# A minibinder against a cadherin-like beta sandwich

The starting design, an 87-residue minibinder, lay with its sheet and adjoining loops across the strands of a cadherin-like beta sandwich domain-containing protein from Peribacillus simplex. All complexes described here were modeled, and the binding outcomes are predictions drawn from those models, not measurements.

Target: MNNLTVSSGEWNKSFESNEHTYHIEVDNDISSVEMNATTNASGATIEYDGESSKKVKIKDKAKTAISVTVSKDGERRTYVLVFEKGMDDGNG

Starting design: LVRFERARVYRDGRDPFPLEVYMEFRRPRGEPVRAFAQVEPLGADSRVIAHLRGGELVGIFRIPRSRMSPAVAVREVRRRVERYLNN

Predicted starting complex, target first:
Amino acid sequence: MNNLTVSSGEWNKSFESNEHTYHIEVDNDISSVEMNATTNASGATIEYDGESSKKVKIKDKAKTAISVTVSKDGERRTYVLVFEKGMDDGNG
Amino acid sequence: LVRFERARVYRDGRDPFPLEVYMEFRRPRGEPVRAFAQVEPLGADSRVIAHLRGGELVGIFRIPRSRMSPAVAVREVRRRVERYLNN
Repeated sequence: MNNLTVSSGEWNKSFESNEHTYHIEVDNDISSVEMNATTNASGATIEYDGESSKKVKIKDKAKTAISVTVSKDGERRTYVLVFEKGMDDGNG
Repeated sequence: LVRFERARVYRDGRDPFPLEVYMEFRRPRGEPVRAFAQVEPLGADSRVIAHLRGGELVGIFRIPRSRMSPAVAVREVRRRVERYLNN
């Protein structure tokens, strides 16, 4: 996977192919996020949480974890995006 | 009330990480529940993130690397998912 972006949210670190878990803070007014994964590998399959849908619904005051998998010819890599919304003063 | 059906473990053959655990649980009626967990190194520990398909986070926890194996990962993830689903 060459790149992974989201329609909204602030990443805890820049995407790198060797980093597998990311936390993304979304504003409270965001109810859904569209993910976009790209790869230079022709014929690779990209799955968003085991589905082809790029769009994820973000619940208030919750962490939403989505697995994005790229696979080709028996190789696979999975990246977990943890979207965090409304994780404010109720910390904990 | 959910019933464990199976787990599958995937790993990139050249690196012990990430280790990927896929699980399926049967309900008395309705669609099966599917869960995923990923294991990453974190110093002396392995960090595990487990979530249900659809995005519900089950938990983030650690297992000492000295104790980590595919079997341990499956056991610990299953225990936590079952607790989550039955509560």

On one flank, binder residues Tyr10, Glu20 and Tyr22 gathered around target Arg76. In the middle, binder Phe36, Gln38 and Ile49 covered target Ser67, Thr78 and Val80. On the other flank, binder His51 and Gly55 hydrogen-bonded to the backbone of target Ala65.

Each design was compared with the working design, the best so far. Below, replacements and residues belong to the binder unless marked as the target's.

## The arginine flank and the central strands

The first design combined p.Gly13Ala and p.Arg14Asp. Gly13 had no lasting contact, while Arg14 sat near the like-charged target Arg77. The pair was predicted to strengthen binding and became the working design. Asp15 now lay against target Arg77, although Asp14 neighbored another like charge, target Glu75. Relief of repulsion between the arginines was a plausible cause, but neither replacement was tested alone.

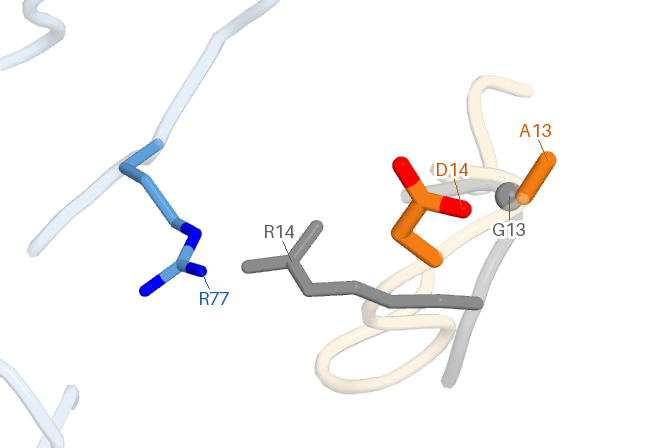
The replacements p.Arg14Asp and p.Gly13Ala near target Arg77, with old side chains gray, new ones orange and target residues blue. Each close-up shows one of several predicted models, with close polar atoms joined by dashes; the text counts only contacts that most of the models share.

Next came p.Phe36Arg, p.Glu40Pro and p.Arg47Val. Phe36 had covered target Ser67 and Thr78, Glu40 had hydrogen-bonded to target Thr21, and Arg47 had grazed that threonine. Predicted affinity was lower. Arg36 lay against target Asp49 and Ser67, while positions 40 and 47 lost contact. Proline, lacking an amide hydrogen, may also have disturbed the strand.

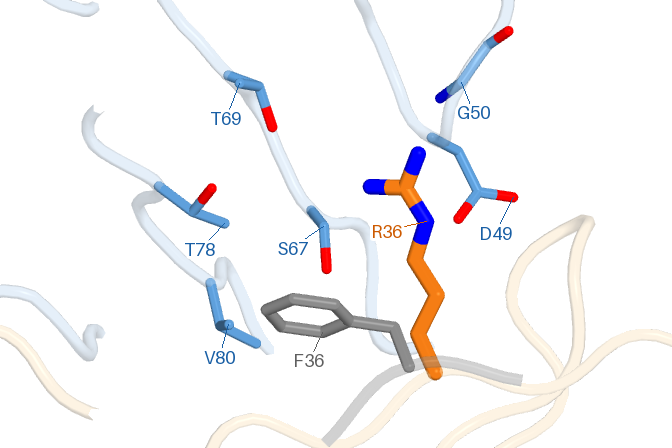
The replacement p.Phe36Arg with target Asp49, Ser67 and Thr78.

In p.Gln38Asp with p.Leu52Ile, the outgoing glutamine had hydrogen-bonded to target Thr21 and the Thr78 backbone and rested on target Val80; the leucine had brushed target Ala65. This design underperformed badly in silico. Asp38 kept only the valine contact, and Ile52 stayed marginal. A short, charged side chain probably suited this partly nonpolar center poorly.

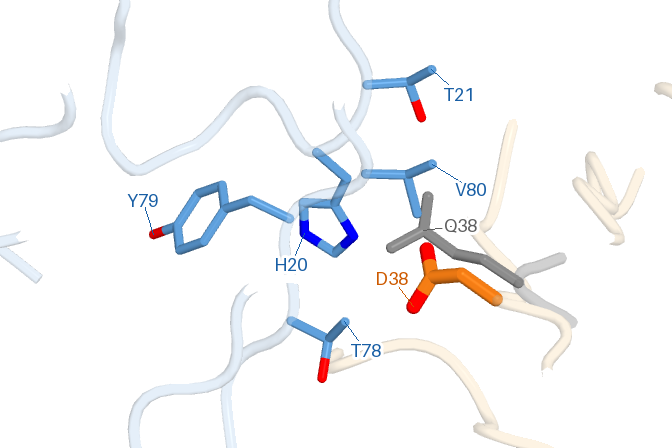
The replacement p.Gln38Asp with target Thr21, Thr78 and Val80.

The pair p.Tyr10Arg and p.Phe36Leu removed a ring that lay along target Arg76 and bonded to its backbone, plus the ring over target Ser67 and Thr78. It was computed to be unfavorable. Arg10 put a positive charge beside target Arg76, and Leu36 only skimmed target Asp49 and Ser67. Repulsion, thinner packing or both could have been responsible.

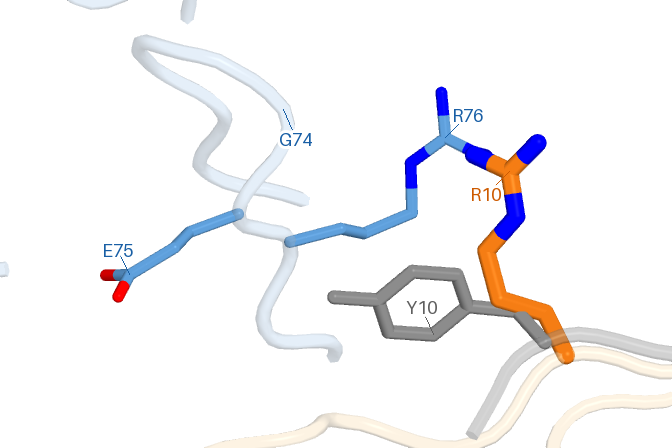
The replacement p.Tyr10Arg beside target Glu75 and Arg76.

Another design brought together p.Glu20Arg, p.Gln38Glu and p.Glu40Asp. Glu20 had formed a salt bridge with target Arg76, and both it and Gln38 had bonded to target Thr78; Gln38 and Glu40 had bonded to target Thr21. The combination was predicted to impair binding. Arg20 still reached target Thr78 without the salt bridge, Glu38 lost its backbone bond, and Asp40 switched to target His20. Unlike glutamine, a carboxylate cannot donate a hydrogen bond to a backbone carbonyl, which may have contributed.

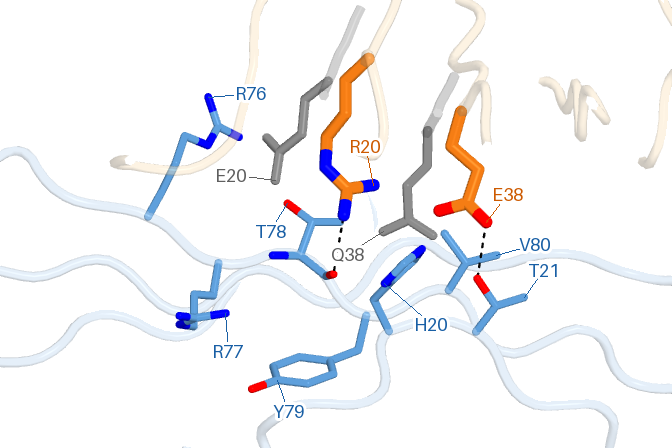
The replacements p.Gln38Glu and p.Glu20Arg with target Thr21, Arg76, Thr78 and Val80.

With p.Phe17Gln and p.Glu40Ser, a loop residue without stable contacts changed alongside the glutamate bonded to target Thr21. Predicted affinity was essentially unchanged, and the working design stayed. Neither new residue engaged the target, suggesting that the Glu40 hydrogen bond was dispensable.

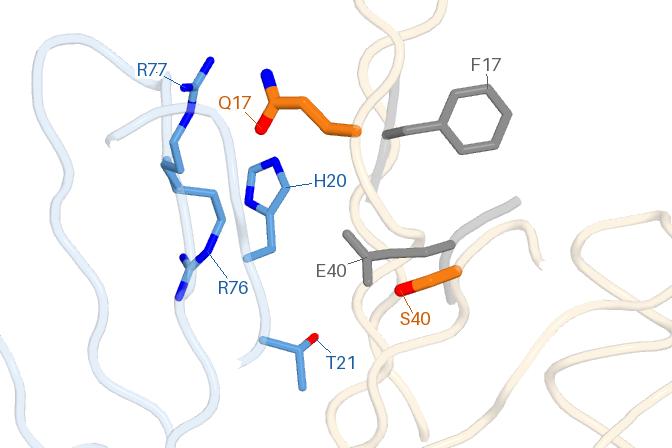
The replacements p.Glu40Ser and p.Phe17Gln with target His20, Thr21, Arg76 and Arg77.

## The Ala65 edge and the Val80 patch

The replacements p.Glu40Gln and p.Gly55Thr involved the same partner of target Thr21 and the glycine whose backbone bonded to target Ala65. They were predicted to weaken binding severely. No reliable placement of the binder emerged, so new contacts could not be assigned. Since position 40 had accepted serine, suspicion fell on the glycine, which can adopt loop conformations that strain threonine.

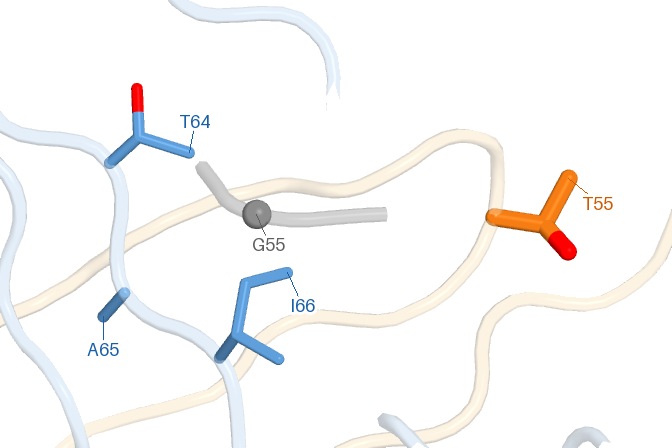
The replacement p.Gly55Thr, laid onto the earlier design's pose, beside target Thr64, Ala65 and Ile66.

Aromatic rings entered with p.Gln38Tyr and p.Leu57Phe. Gln38 had bridged target Thr21 and Thr78 beside Val80, and Leu57 had leaned on target Lys63 and Ala65. The design outperformed in silico, and both replacements were carried forward. Tyr38 spread across target His20, Thr21, Thr78 and Val80, while Phe57 met target Lys63 and Val82. Broader packing apparently outweighed the glutamine's hydrogen bonds, though the rings' separate shares were unknown.

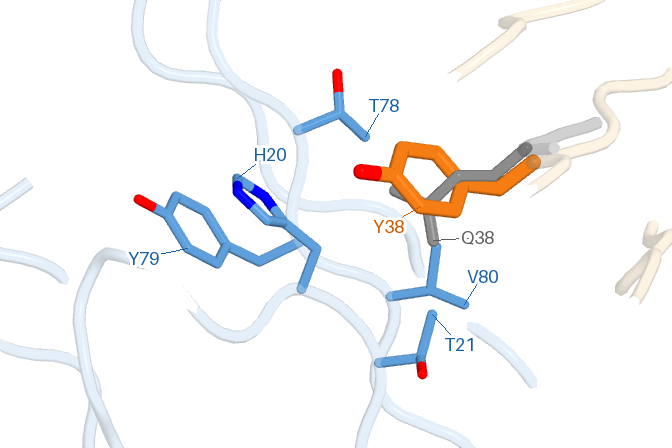
The replacement p.Gln38Tyr with target His20, Thr21, Thr78 and Val80.

Neither residue altered by p.Phe17Tyr and p.Glu24Val had maintained contact with the target. The pair was computed to be neutral and was not kept. Both new side chains likewise stayed clear; Phe36 lost its contacts with target Ser67 and Thr78 at no evident cost.

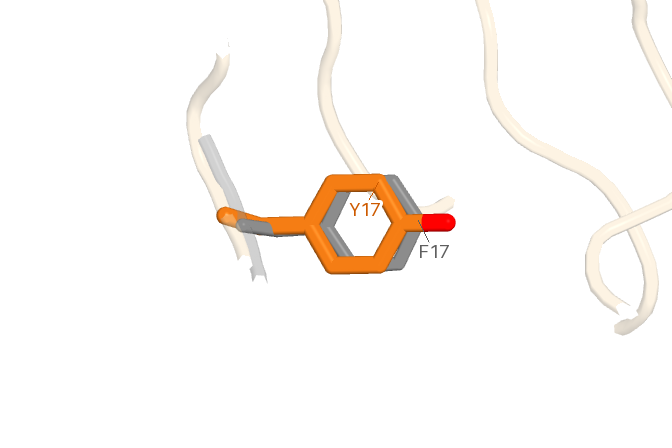
The replacement p.Phe17Tyr, with no target residue near enough to be drawn.

The set p.Phe36Met, p.Glu40Ser and p.Ile60Met changed the ring over target Ser67 and Thr78, the glutamate on target Thr21, and an isoleucine grazing target His23. Predicted binding held level. Met36 settled against target Asp49 and Met60 against target His23, while Ser40 hardly reached Thr21. Small gains and losses may have canceled.

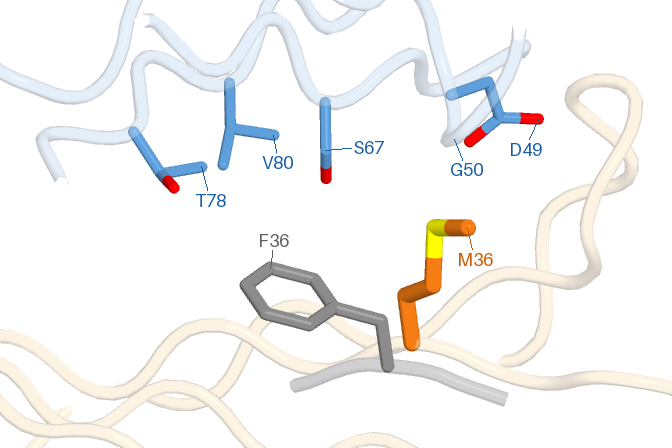
The replacement p.Phe36Met with target Asp49, Ser67 and Thr78.

Before p.Glu40Met and p.Glu56Arg, Glu40 had rested on and bonded to target Thr21, and Glu56 had just reached target Lys59. The design underperformed in silico. Met40 kept the packing without the bond, and Arg56 remained at the fringe of the lysine. Because serine had been tolerated at position 40, the missing bond was an insufficient explanation; a positive charge near target Lys59 possibly mattered.

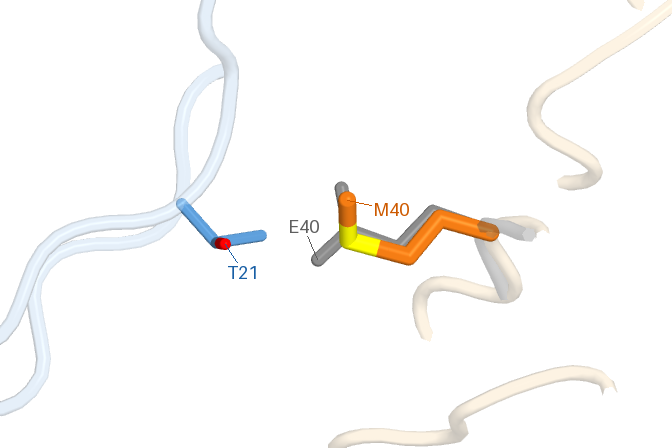
The replacement p.Glu40Met beside target Thr21.

The next pairing, p.Phe36Thr and p.Ile60Leu, revisited the ring on target Ser67 and Thr78 and the light touch on target His23. It left predicted affinity about where it was. Thr36 only brushed target Asp49 and Ser67, and Leu60 remained peripheral, implying that a large ring at position 36 was not essential.

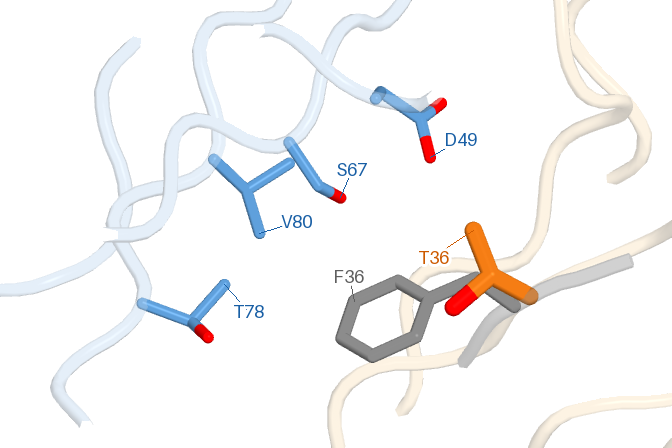
The replacement p.Phe36Thr with target Asp49, Ser67 and Thr78.

One design joined p.Tyr38Leu, p.Ile49Arg and p.Arg53Glu. Tyr38 had spanned the center, Ile49 had contacted target Thr21 and Val82, and Arg53 had formed a salt bridge with target Glu51. Predicted affinity was far lower. Leu38 retained only target His20 and Val80, Arg49 left target Val82 and bonded to His23, and Glu53 faced the like-charged target Glu51. Lost nonpolar cover and new repulsion were both credible causes.

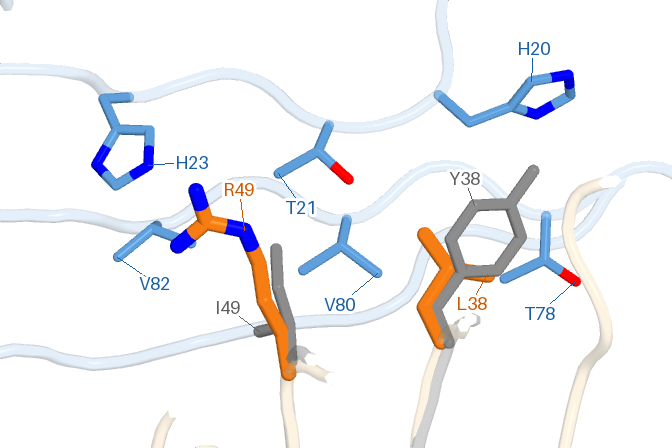
The replacements p.Tyr38Leu and p.Ile49Arg with target His20, Thr21, His23, Val80 and Val82.

## The Ser67 surface and the Arg76 strand

For p.Phe36His and p.Leu52Val, the original contacts were with target Ser67 and Thr78 and, faintly, target Asp49 and Ala65. The design performed comparably in silico and was not adopted. His36 hydrogen-bonded to target Ser67, His51 shifted its bond from that serine to target Asp49, and Val52 stayed marginal. The polar contacts seemed rearranged rather than improved.

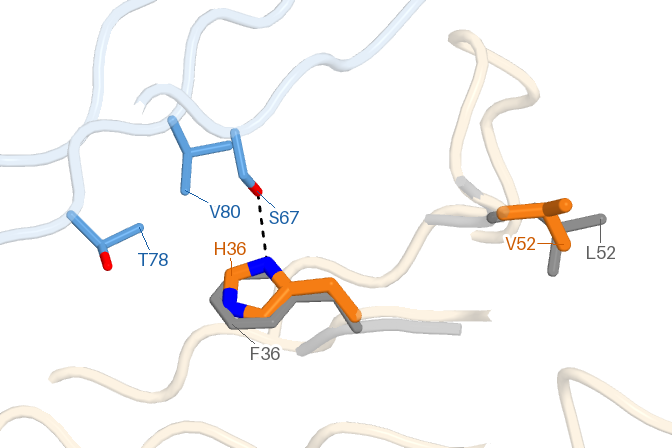
The replacements p.Phe36His and p.Leu52Val with target Ser67, Thr78 and Val80.

Then came p.Glu20Ala, p.Tyr22Gln and p.Ala44Glu. Glu20 had held a salt bridge to target Arg76 and a hydrogen bond to Thr78, Tyr22 had bonded to the same arginine, and Ala44 had made no regular contact. The combination was predicted to improve binding and became the working design. Ala20 and Gln22 scarcely met the target, and Glu44 stayed away. However, Ala13 gained a backbone-to-backbone bond with target Arg76 and lay against Glu75, while Asp12 bonded to target His20. Smaller side chains may have let this loop settle closer, although no single replacement could be credited.

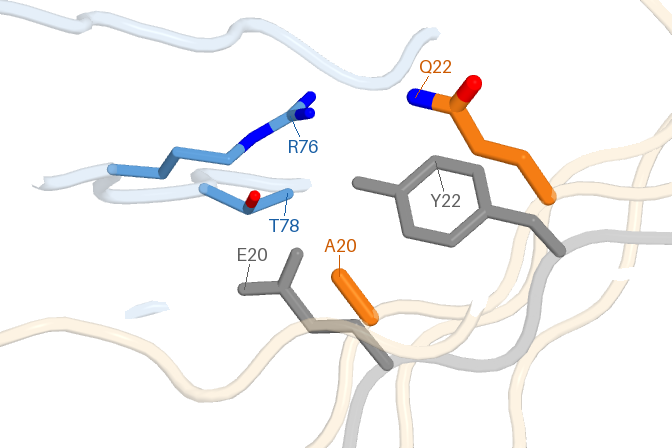
The replacements p.Glu20Ala and p.Tyr22Gln beside target Arg76 and Thr78.

The pair p.Tyr10Thr and p.Phe36Gln exchanged a ring resting on and bonded to target Arg76, and another now lying on target Asp49 and Ser67. It was predicted to weaken binding. Thr10 preserved a hydrogen bond but not the packing, and Gln36 made only glancing contacts. Given the earlier tolerance at position 36, loss of the tyrosine ring was the likelier cause.

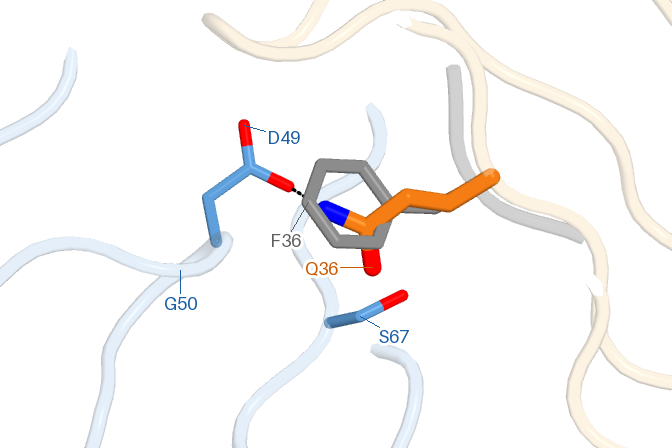
The replacement p.Phe36Gln with target Asp49, Gly50 and Ser67.

In p.Phe36Tyr, p.Tyr38Phe and p.His51Asn, all the outgoing residues were engaged. Phe36 lay on target Asp49 and Ser67; Tyr38 covered the center and now bonded to target His20; His51 lined target Ala65 through Ser67, bonding to both ends. The set was computed to be highly unfavorable, and modeling gave no trustworthy arrangement. Losing the tyrosine hydroxyl or the histidine's reach could have mattered, as could crowding at position 36.

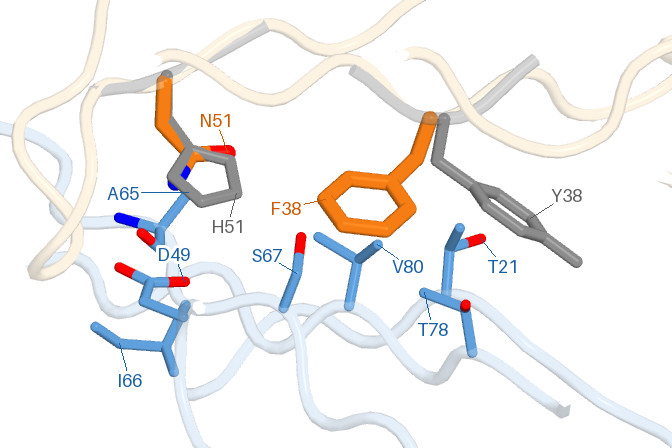
The replacements p.Tyr38Phe and p.His51Asn, laid onto the earlier design's pose, with target Thr21, Ala65, Ser67 and Val80.

The combination of p.Asp14Glu, p.Phe36Leu and p.Phe57Leu altered an aspartate now lying against target Arg77 in a salt bridge, the ring on target Asp49 and Ser67, and the ring on target Lys63 and Ala65. It was predicted to impair binding. Glu14 kept the bridge without the close packing, Leu36 touched only target Asp49, and Leu57 only target Lys63. Diffuse loss of contact offered a possible explanation.

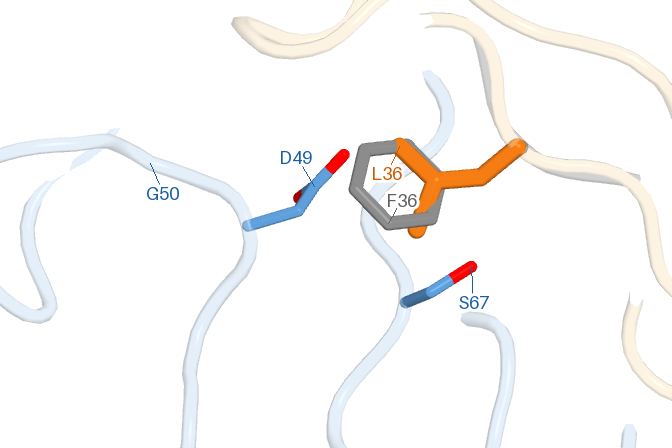
The replacement p.Phe36Leu with target Asp49, Gly50 and Ser67.

## The whole interface

The best design carried p.Gly13Ala, p.Arg14Asp, p.Glu20Ala, p.Tyr22Gln, p.Gln38Tyr, p.Ala44Glu and p.Leu57Phe. It far outperformed the starting design in silico, and its interface was modeled with confidence.

Final design: LVRFERARVYRDADDPFPLAVQMEFRRPRGEPVRAFAYVEPLGEDSRVIAHLRGGEFVGIFRIPRSRMSPAVAVREVRRRVERYLNN

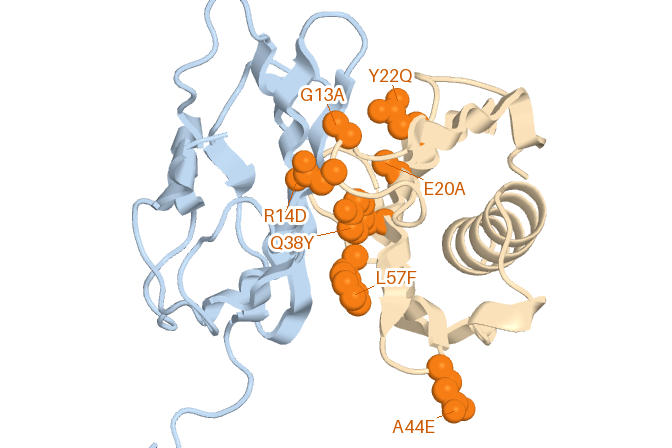
The final complex, with the target pale blue, the binder pale orange and side chains differing from the start as orange spheres.

Although replacements were always tested in groups, the predictions favored a recognizable pattern. At the center, they favored tyrosine at position 38 over target His20, Thr21, Thr78 and Val80, with nonpolar Ile49 beside the target's valines. Along the target Ala65 edge, they favored keeping His51 and Gly55, an aromatic ring at 57, and positive Arg53 opposite target Glu51. On the arginine flank, they favored Tyr10 against target Arg76, acidic Asp14 at target Arg77, and small Ala20 with Gln22, alongside backbone pairing by Ala13.

Positions 17, 24 and 60 appeared permissive, and positions 36 and 40 accepted some smaller residues. The predictions argued against acids at 38, threonine in place of Gly55, positive charges facing the target's arginines, and loss of the rings at 10, 38 and 57. Overall, they favored broad aromatic cover and close backbone contact, even at the cost of some side-chain hydrogen bonds.